The target is a bacterial small CPxCG-related zinc finger protein, or possibly one domain of it.

Target sequence: MNRIDRAFDTRPDLEREWLQDNTWCDACGEADLGMTSPYEYEQDGRIYVEGQCRRCGRQVRSEVKVENAG

Starting binder, a nanobody numbered sequentially along its chain: QVQLQESGGGLVQAGGSLRLSCAASGRPISEMSIGWFRQAPGKEREFVATVNPLSGLLVYADFVKGRFTLSRDNAKNMVYLQMNSLKPEDTAVYYCGAKEDRGLVGVPRPYWYWGQGTQVTVSS

A model of the two together, with the target as the first chain:
């Protein structure tokens, strides 16, 4: 599937930190462990931020939306 | 000192919809990270969705796949979870939660306050 990279680093600092901290790791079964090496992309009309779980290193991915923007 | 009360759960057929409500008190929801979690019998509580109180950024767990929508009514201090296209695996107790943190920078272990939960049962 094709992805369209997005410029995660252009987000305000507080948004970048929040997105890196507010994660769910399926492998660990735990929220808010955080991610390393975040990168942002669009795929199939949805925006994702994806990285590695700070605890186990497995992939974690969040779908990101803006409130009231659909 | 934040108190949370969930409502709106029930029994629904697969493919159906429910809207969960979370009434918050003690602090304005515009100042807290509030989110939804769920816990099925014999499983750990898992994340569903949360919102950044300042920016309005929403984060959803991958399993949601566009089926659920978190929204807020700041004037009423209410948070909602609209759940559509429900599946039997969505059966769980759904909890509204708020983080005990003082800022948007992640603390190593933010302390979540939880409501009592509301049962959602999706029949096949």
């Amino acid at each position: 599937m094709n992805r369209i990279d997005r410029a995660f680093d252009t987000r305000p600092d507080l948004e970048r930190e929040w997105l890196q901290d507010n994660t769910w790791c399926d492998a660990c079964g735990e929220a808010d462990l955080g991610m390393t090496s975040p990168y942002e992309y669009e795929q199939d009309g949805r925006i994702y931020v994806e990285g590695q779980c700070r605890r186990c290193g497995r992939q974690v991915r969040s779908e990101v939306k803006v409130e009231n923007a659909g | 000192q934040v108190q949370l009360q969930e409502s709106g759960g029930g029994l629904v057929q697969a493919g159906g919809s429910l809207r969960l409500s979370c009434a918050a008190s003690g602090r304005p929801i515009s100042e807290m990270s509030i989110g939804w979690f769920r816990q099925a019998p014999g499983k750990e509580r898992e994340f569903v969705a949360t919102v950044n109180p300042l920016s309005g950024l929403l984060v959803y767990a991958d399993f949601v796949k566009g089926r659920f929508t978190l929204s807020r009514d700041n004037a009423k201090n209410m948070v909602y979870l609209q759940m559509n296209s429900l599946k039997p695996e969505d059966t769980a107790v759904y909890y509204c939660g708020a983080k005990e943190d003082r800022g948007l920078v992640g603390v190593p272990r933010p302390y979540w306050y939880w409501g009592q939960g509301t049962q959602v049962t999706v029949s096949s």

The structures and effects described here are computed, not measured, and each design is judged at its predicted interface.

## Mutant 1

Changing serine 33 to aspartate, leucine 57 to alanine and tryptophan 112 to lysine decreases the binder's predicted affinity. Asp33, in CDR1, gains a hydrogen bond to target Trp18. In CDR2, however, Ala57 keeps only the contact with target Glu15 and no longer reaches Leu19 on the same helix. In CDR3, Lys112 loses the tryptophan's hydrogen bond to target Asp32. These losses probably outweigh the gain, and the starting design remains the template.

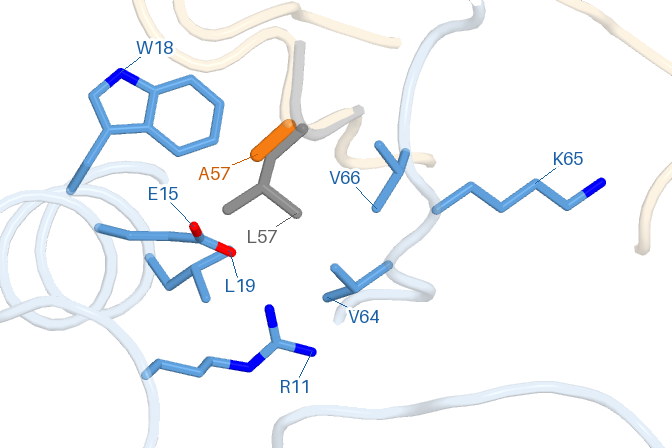
Leucine 57 to alanine near target Glu15, Trp18 and Leu19, with the old side chain gray, the new one orange and target residues blue. In every panel, a dashed line is a polar contact in that particular model; the text counts only contacts that most of the models share.

## Mutant 2

For threonine 50 to asparagine, in CDR2, the computed call is an improvement. Asn50 still rests against target Trp18 and adds a hydrogen bond to target Asn22, while binder Val59 gains contact with target Ser62. An amide extends farther than threonine's hydroxyl and can both donate and accept hydrogen bonds, which may suit this polar spot beside the ring. The mutant becomes the template.

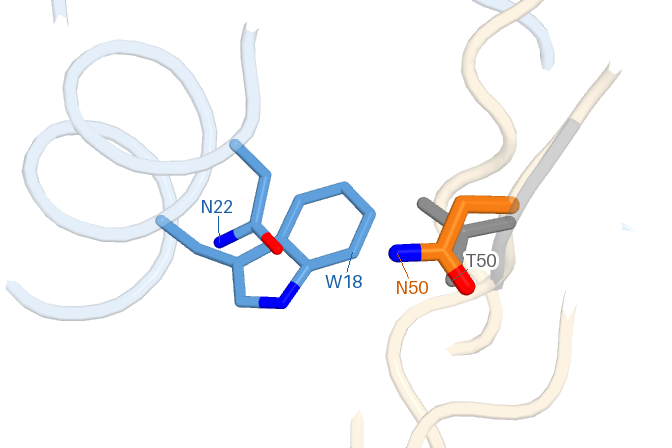
Threonine 50 to asparagine, with target Trp18 and Asn22.

## Mutant 3

With asparagine 50 to tyrosine, leucine 57 to histidine, valine 59 to threonine and arginine 109 to asparagine, the binder's hold is predicted to loosen greatly. No reliable complex emerges. In the template, the binder's Asn50, Leu57 and Val59 cover target Trp18, Leu19 and their neighbours, and its Arg109 forms a salt bridge with target Glu30. Making this hydrophobic surface more polar may be costly, but no mutation can be singled out.

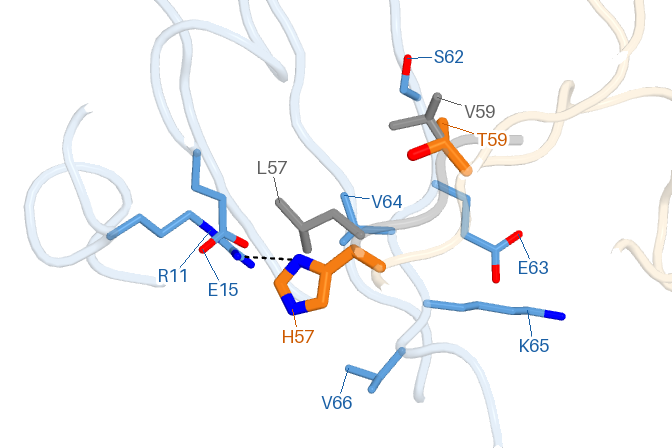
Leucine 57 to histidine and valine 59 to threonine, with target Glu15, Ser62 and Val64.

## Mutant 4

The serine 55 to asparagine mutant is predicted to perform on par with the template. Both small polar residues merely graze target Glu15 from CDR2, so the amide adds little. Binder Asn50 loses its packing against target Trp18 without evident cost. Ser55 stays.

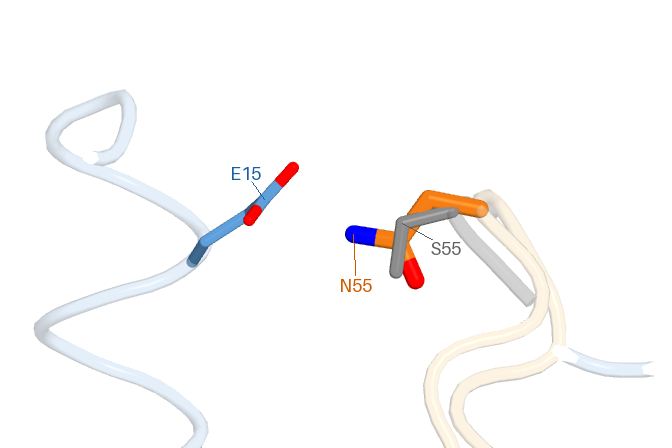
Serine 55 to asparagine, beside target Glu15.

## Mutant 5

Combining serine 33 to threonine, asparagine 50 to threonine, leucine 58 to threonine and aspartate 101 to proline lowers the modelled affinity. Thr50 gives up the hydrogen bond to target Asn22. Thr58 keeps its backbone hydrogen bond to target Lys65, but loses the leucine's packing against that residue and Glu67. Thr33 only brushes the target, and Pro101 makes no lasting contact. The losses at binder positions 50 and 58 are the likeliest causes.

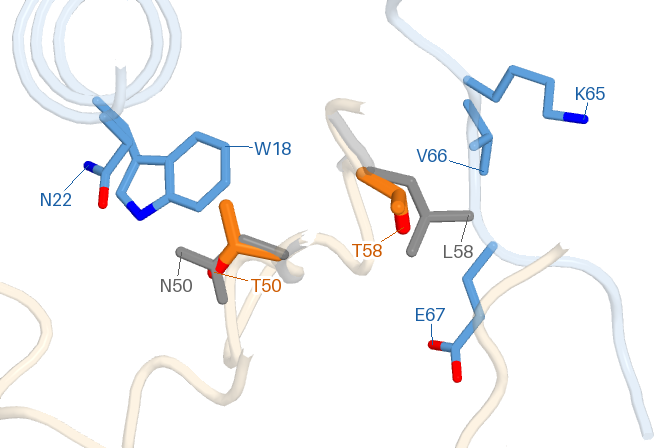
Leucine 58 to threonine and asparagine 50 to threonine, with target Trp18, Asn22, Lys65 and Glu67.

## Mutant 6

For asparagine 50 to serine, leucine 57 to methionine, lysine 99 to glutamate and arginine 102 to methionine, the predicted call is much worse. Lys99, in CDR3, forms a salt bridge with target Asp32 and a hydrogen bond to target Asn22. Glu99 loses both and sets a negative charge beside the aspartate, making it the leading suspect. Ser50 still bonds to Asn22 but leaves target Trp18, which Met57 now reaches. Binder position 102 makes no stable contact either way.

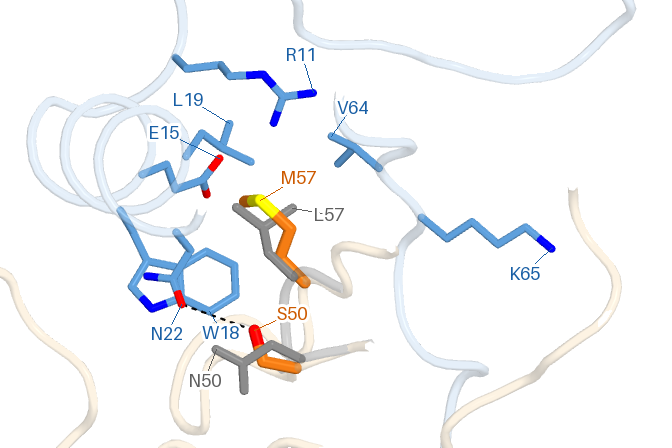
Leucine 57 to methionine and asparagine 50 to serine, with target Glu15, Trp18, Leu19 and Asn22.

## Mutant 7

When serine 33 to glutamine, valine 51 to alanine and leucine 57 to phenylalanine are present, the hold is expected to loosen sharply. Gln33 and Phe57 both lie against target Trp18, and Ala51 stays marginal. Yet Phe57 exchanges target Leu19 and Val64 for Val66, binder Asn50 slips off Trp18, and binder Lys99 and Trp112 lose their hydrogen bonds to target Asn22 and Asp32. Added bulk around the target's tryptophan may disturb the fit as far away as CDR3.

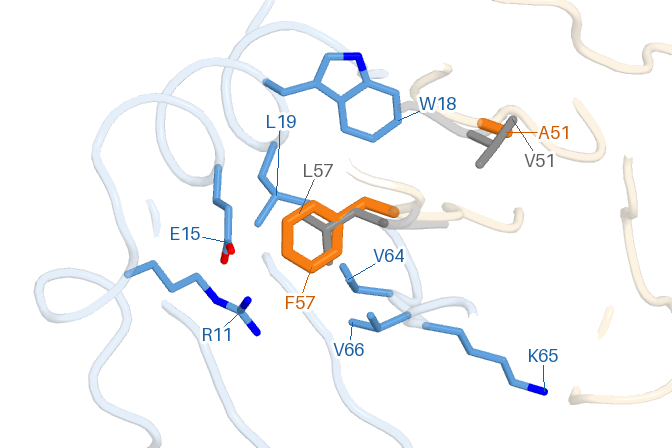
Leucine 57 to phenylalanine and valine 51 to alanine, with target Trp18, Leu19, Val64 and Val66.

## Mutant 8

A mutant carrying serine 55 to histidine, leucine 57 to tryptophan and proline 110 to asparagine performs far below the template in prediction. Its position on the target cannot be modelled with confidence. The indole may be too large for the space Leu57 fills between target Glu15, Leu19 and Val64, and the proline that lay against target Asp32 is gone, but both explanations are conjecture.

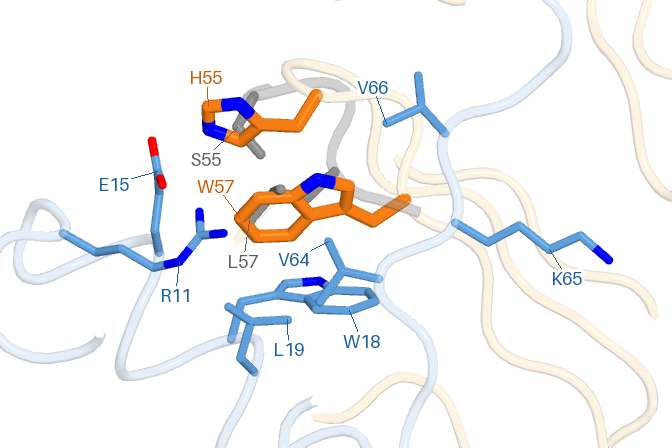
Leucine 57 to tryptophan and serine 55 to histidine, with target Glu15, Leu19 and Val64.

## Mutant 9

Changing leucine 58 to valine maintains the predicted affinity. Val58 preserves the backbone hydrogen bond to target Lys65 and the contact with target Glu67, losing only the packing against the lysine. Valine suits an extended strand, and the backbone pairing appears to matter more here than side-chain length. The template keeps Leu58.

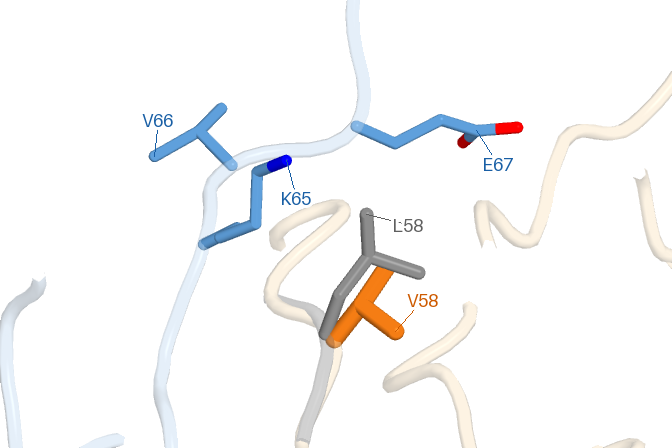
Leucine 58 to valine, with target Lys65, Val66 and Glu67.

## Mutant 10

For serine 55 to phenylalanine, leucine 58 to lysine and proline 110 to glutamine, the computed call is worse. Phe55 spreads over target Pro12, Leu14 and Glu15, but the binder shifts. Lys58 loses the backbone bond to target Lys65, Gln110 leaves target Asp32, and the salt bridge from binder Lys99 to that aspartate breaks. A new hydrophobic patch seems a poor exchange for these anchors.

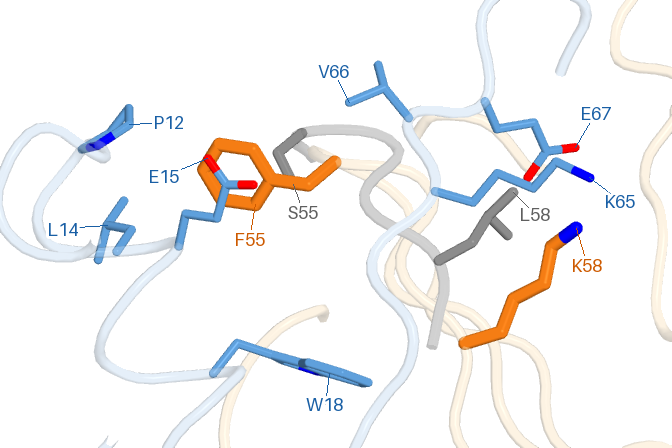
Leucine 58 to lysine and serine 55 to phenylalanine, with target Pro12, Leu14, Glu15 and Lys65.

## Mutant 11

With aspartate 101 to proline alone, the binder's hold is expected to stay as it is. Asp101, in CDR3, has no lasting partner, and Pro101 only skims target Trp18. The mutation is not kept, and its neutrality suggests that the decline of mutant 5 arose elsewhere.

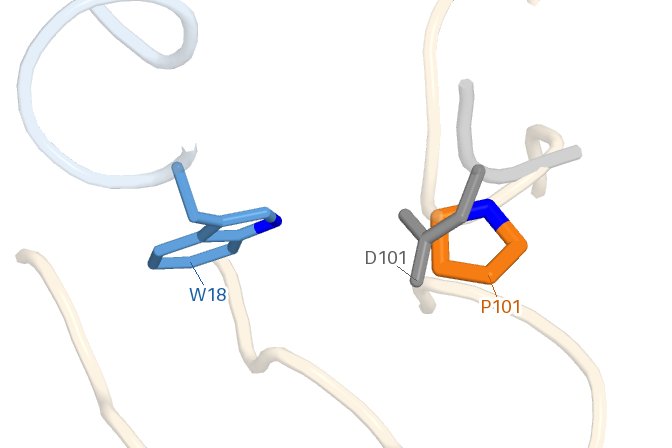
Aspartate 101 to proline, near target Trp18.

## Mutant 12

The leucine 58 to methionine mutant is modelled as performing level with the template. Met58 reproduces the backbone bond to target Lys65 and the packing against it and Glu67, as befits a nonpolar side chain of similar size. The binder's own Lys65 approaches the like charge of target Arg61 without apparent penalty. Leu58 stays.

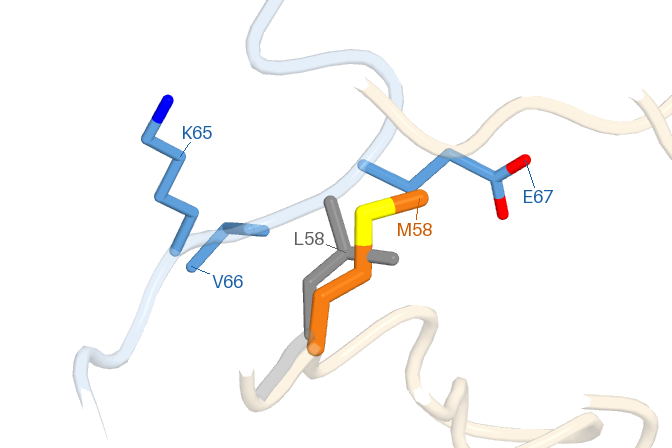
Leucine 58 to methionine, with target Lys65, Val66 and Glu67.

## Mutant 13

Together, isoleucine 34 to methionine, asparagine 52 to serine and serine 55 to threonine increase the predicted affinity. Thr55 sits against target Leu14 and Glu15, where serine only grazed the glutamate. Its added methyl group plausibly fills a small gap beside the helix. Ser52 preserves the contact with target Trp18, and Met34 has no direct interface role. Although the credit cannot be divided, all three mutations enter the template.

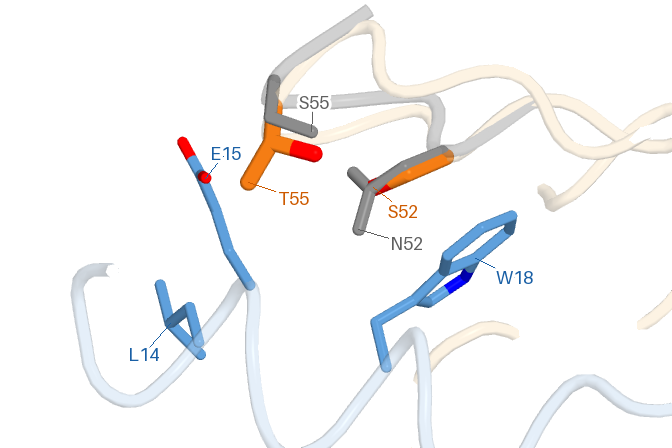
Serine 55 to threonine and asparagine 52 to serine, with target Leu14, Glu15 and Trp18.

## Mutant 14

For asparagine 50 to tyrosine, glycine 103 to glutamate, glycine 106 to histidine and proline 110 to lysine, the modelled call is a decline. Tyr50 touches target Trp18, Asn22 and Asp32, moving its hydrogen bond from the asparagine to the aspartate. None of the new CDR3 residues engages the target steadily, and the proline's contact with Asp32 disappears. Replacing glycines and a proline may also alter the loop's shape, so the tyrosine is not necessarily responsible.

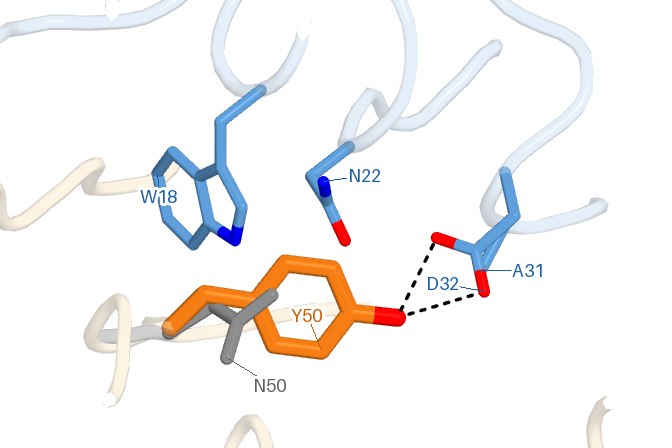
Asparagine 50 to tyrosine, with target Trp18, Asn22 and Asp32.

## Mutant 15

Given leucine 58 to valine, glutamate 100 to proline and aspartate 101 to leucine, the hold is predicted to remain steady. Val58 again keeps the backbone bond to target Lys65, while binder Leu57 loses a contact with target Trp18. Binder positions 100 and 101 hardly meet the target before or after, which probably explains their tolerance. The template is unchanged.

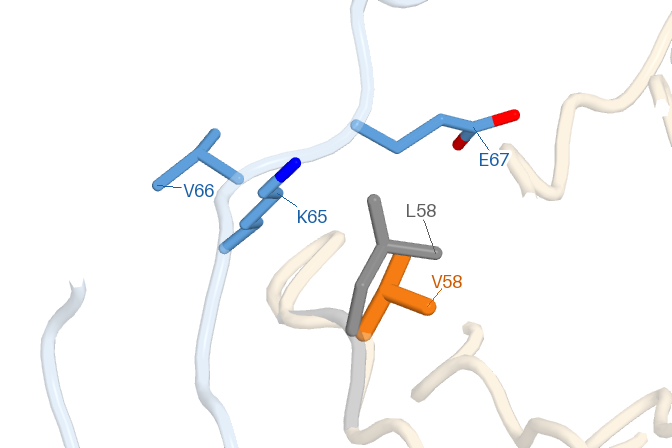
Leucine 58 to valine, beside target Lys65 and Glu67.

## Mutant 16

With asparagine 50 to threonine, serine 52 to asparagine and aspartate 101 to leucine, the mutant's predicted performance matches the template's. Both restored CDR2 residues contact target Trp18, and Leu101 only brushes it. Position 50 loses its bond to target Asn22, and binder Thr55 leaves target Glu15. Binder Arg109 may compensate, gaining a salt bridge to target Glu30 and a hydrogen bond to the backbone of target Asp32. The mutations are not retained.

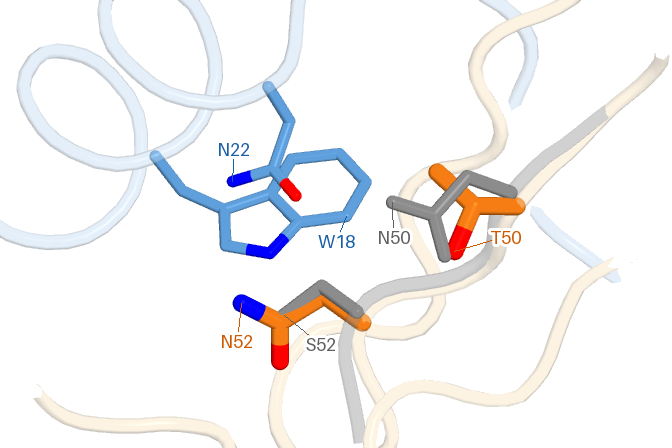
Asparagine 50 to threonine and serine 52 to asparagine, with target Trp18 and Asn22.

## Mutant 17

Combining leucine 58 to tyrosine, lysine 99 to arginine, aspartate 101 to leucine and proline 110 to isoleucine greatly reduces the computed affinity. Tyr58 adds a hydrogen bond to target Glu67, Arg99 keeps the lysine's interactions, and Leu101 is disengaged. However, Ile110 loses contact with target Asp32, binder Leu57 and Val59 withdraw from target Trp18, and Val59 also leaves target Ser62. Looser packing may contribute, though the contacts do not fully explain so large a fall.

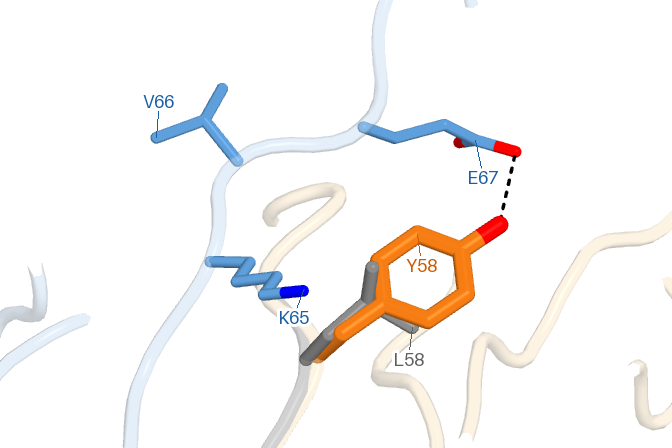
Leucine 58 to tyrosine, with target Lys65, Val66 and Glu67.

## Mutant 18

For methionine 32 to tyrosine, serine 33 to threonine, glycine 56 to alanine and leucine 58 to valine, the predicted call is better. Thr33 keeps the hydrogen bond to target Trp18 that serine makes in the current template. Ala56 and Val58 preserve the backbone bonds to target Glu67 and Lys65, and Tyr32 makes no stable contact. Binder Asn50 even loses its bond to target Asn22, so the contacts do not explain the gain. The new residues might stiffen the loops in their bound shape. This mutant becomes the template.

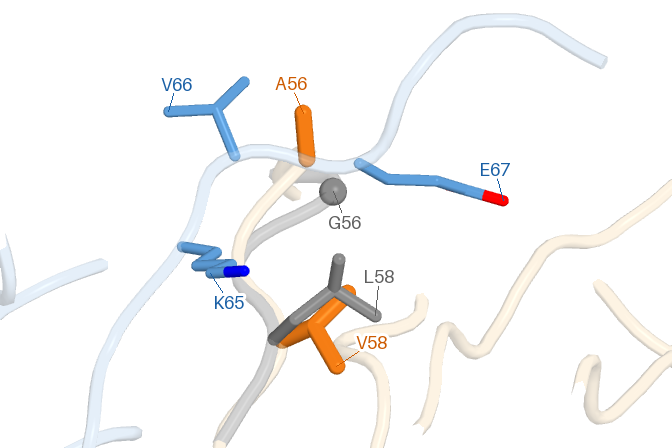
Leucine 58 to valine and glycine 56 to alanine, with target Lys65, Val66 and Glu67.

## Mutant 19

With leucine 57 to lysine, valine 58 to isoleucine, leucine 104 to asparagine and tryptophan 112 to arginine, the hold is expected to weaken greatly. Lys57 forms a salt bridge with target Glu15, but abandons target Trp18 and Leu19 and nears the positive charge of target Arg11. Arg112 loses the hydrogen bond to target Asp32. Ile58 behaves like valine, and Asn104 merely skims target Asp21. As in mutant 1, changing binder Leu57 and Trp112 together is the probable cause.

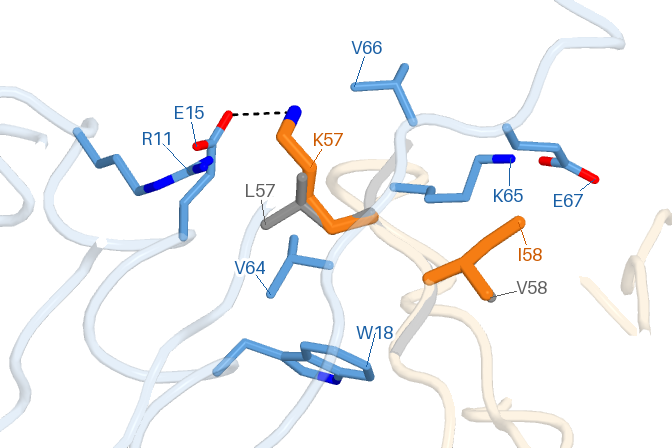
Leucine 57 to lysine and valine 58 to isoleucine, with target Arg11, Glu15, Trp18 and Glu67.

## What the target asks of a binder

The best design is mutant 18, whose interface is confidently modelled and whose predicted binding is far better than the starting design's. It carries Tyr32, Thr33, Met34, Asn50, Ser52, Thr55, Ala56 and Val58.

Final sequence: QVQLQESGGGLVQAGGSLRLSCAASGRPISEYTMGWFRQAPGKEREFVANVSPLTALVVYADFVKGRFTLSRDNAKNMVYLQMNSLKPEDTAVYYCGAKEDRGLVGVPRPYWYWGQGTQVTVSS

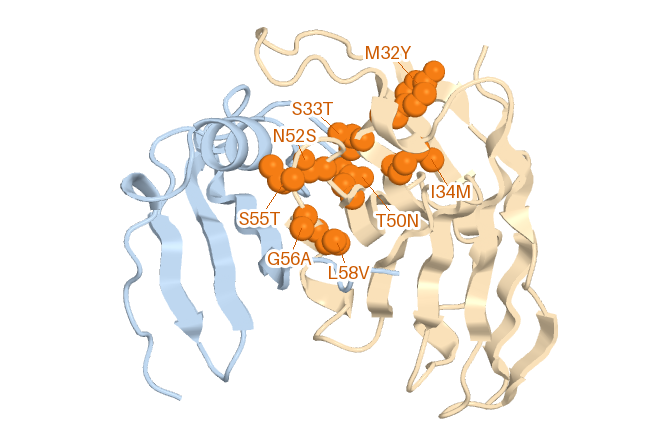
The final complex, with the target pale blue, the binder pale orange and side chains that differ from the start as orange spheres.

The predictions favor compact side chains around the target's helix. Binder Thr33, Asn50, Ser52, Leu57 and Val59 surround target Trp18, while Thr55 meets target Leu14 and Glu15. Leucine is the safest choice at 57, since every replacement appears in a poorer mutant, though never alone. Asparagine helps at 50, but its bond to target Asn22 is dispensable.

Along the target's strand, the models favor intact backbone pairing from binder positions 56, 58 and 60 to target Glu67, Lys65 and Glu63. Position 58 accepts leucine, valine or methionine. Framework contacts, which no mutation tests directly, complete this face: binder Asp62 and Arg72 form salt bridges with target Arg61 and Glu67, and binder Phe37 and Phe47 cover target Trp24.

Around target Asp32, the predictions favor keeping the binder's positive Lys99, the ring of Pro110 and the hydrogen bond from Trp112, whereas positions 100 and 101 tolerate change. On the evidence of combined mutants, they disfavor a negative charge at 99, bulk or charge at 57, and new contacts gained at the expense of the strand pairing or the packing around target Trp18.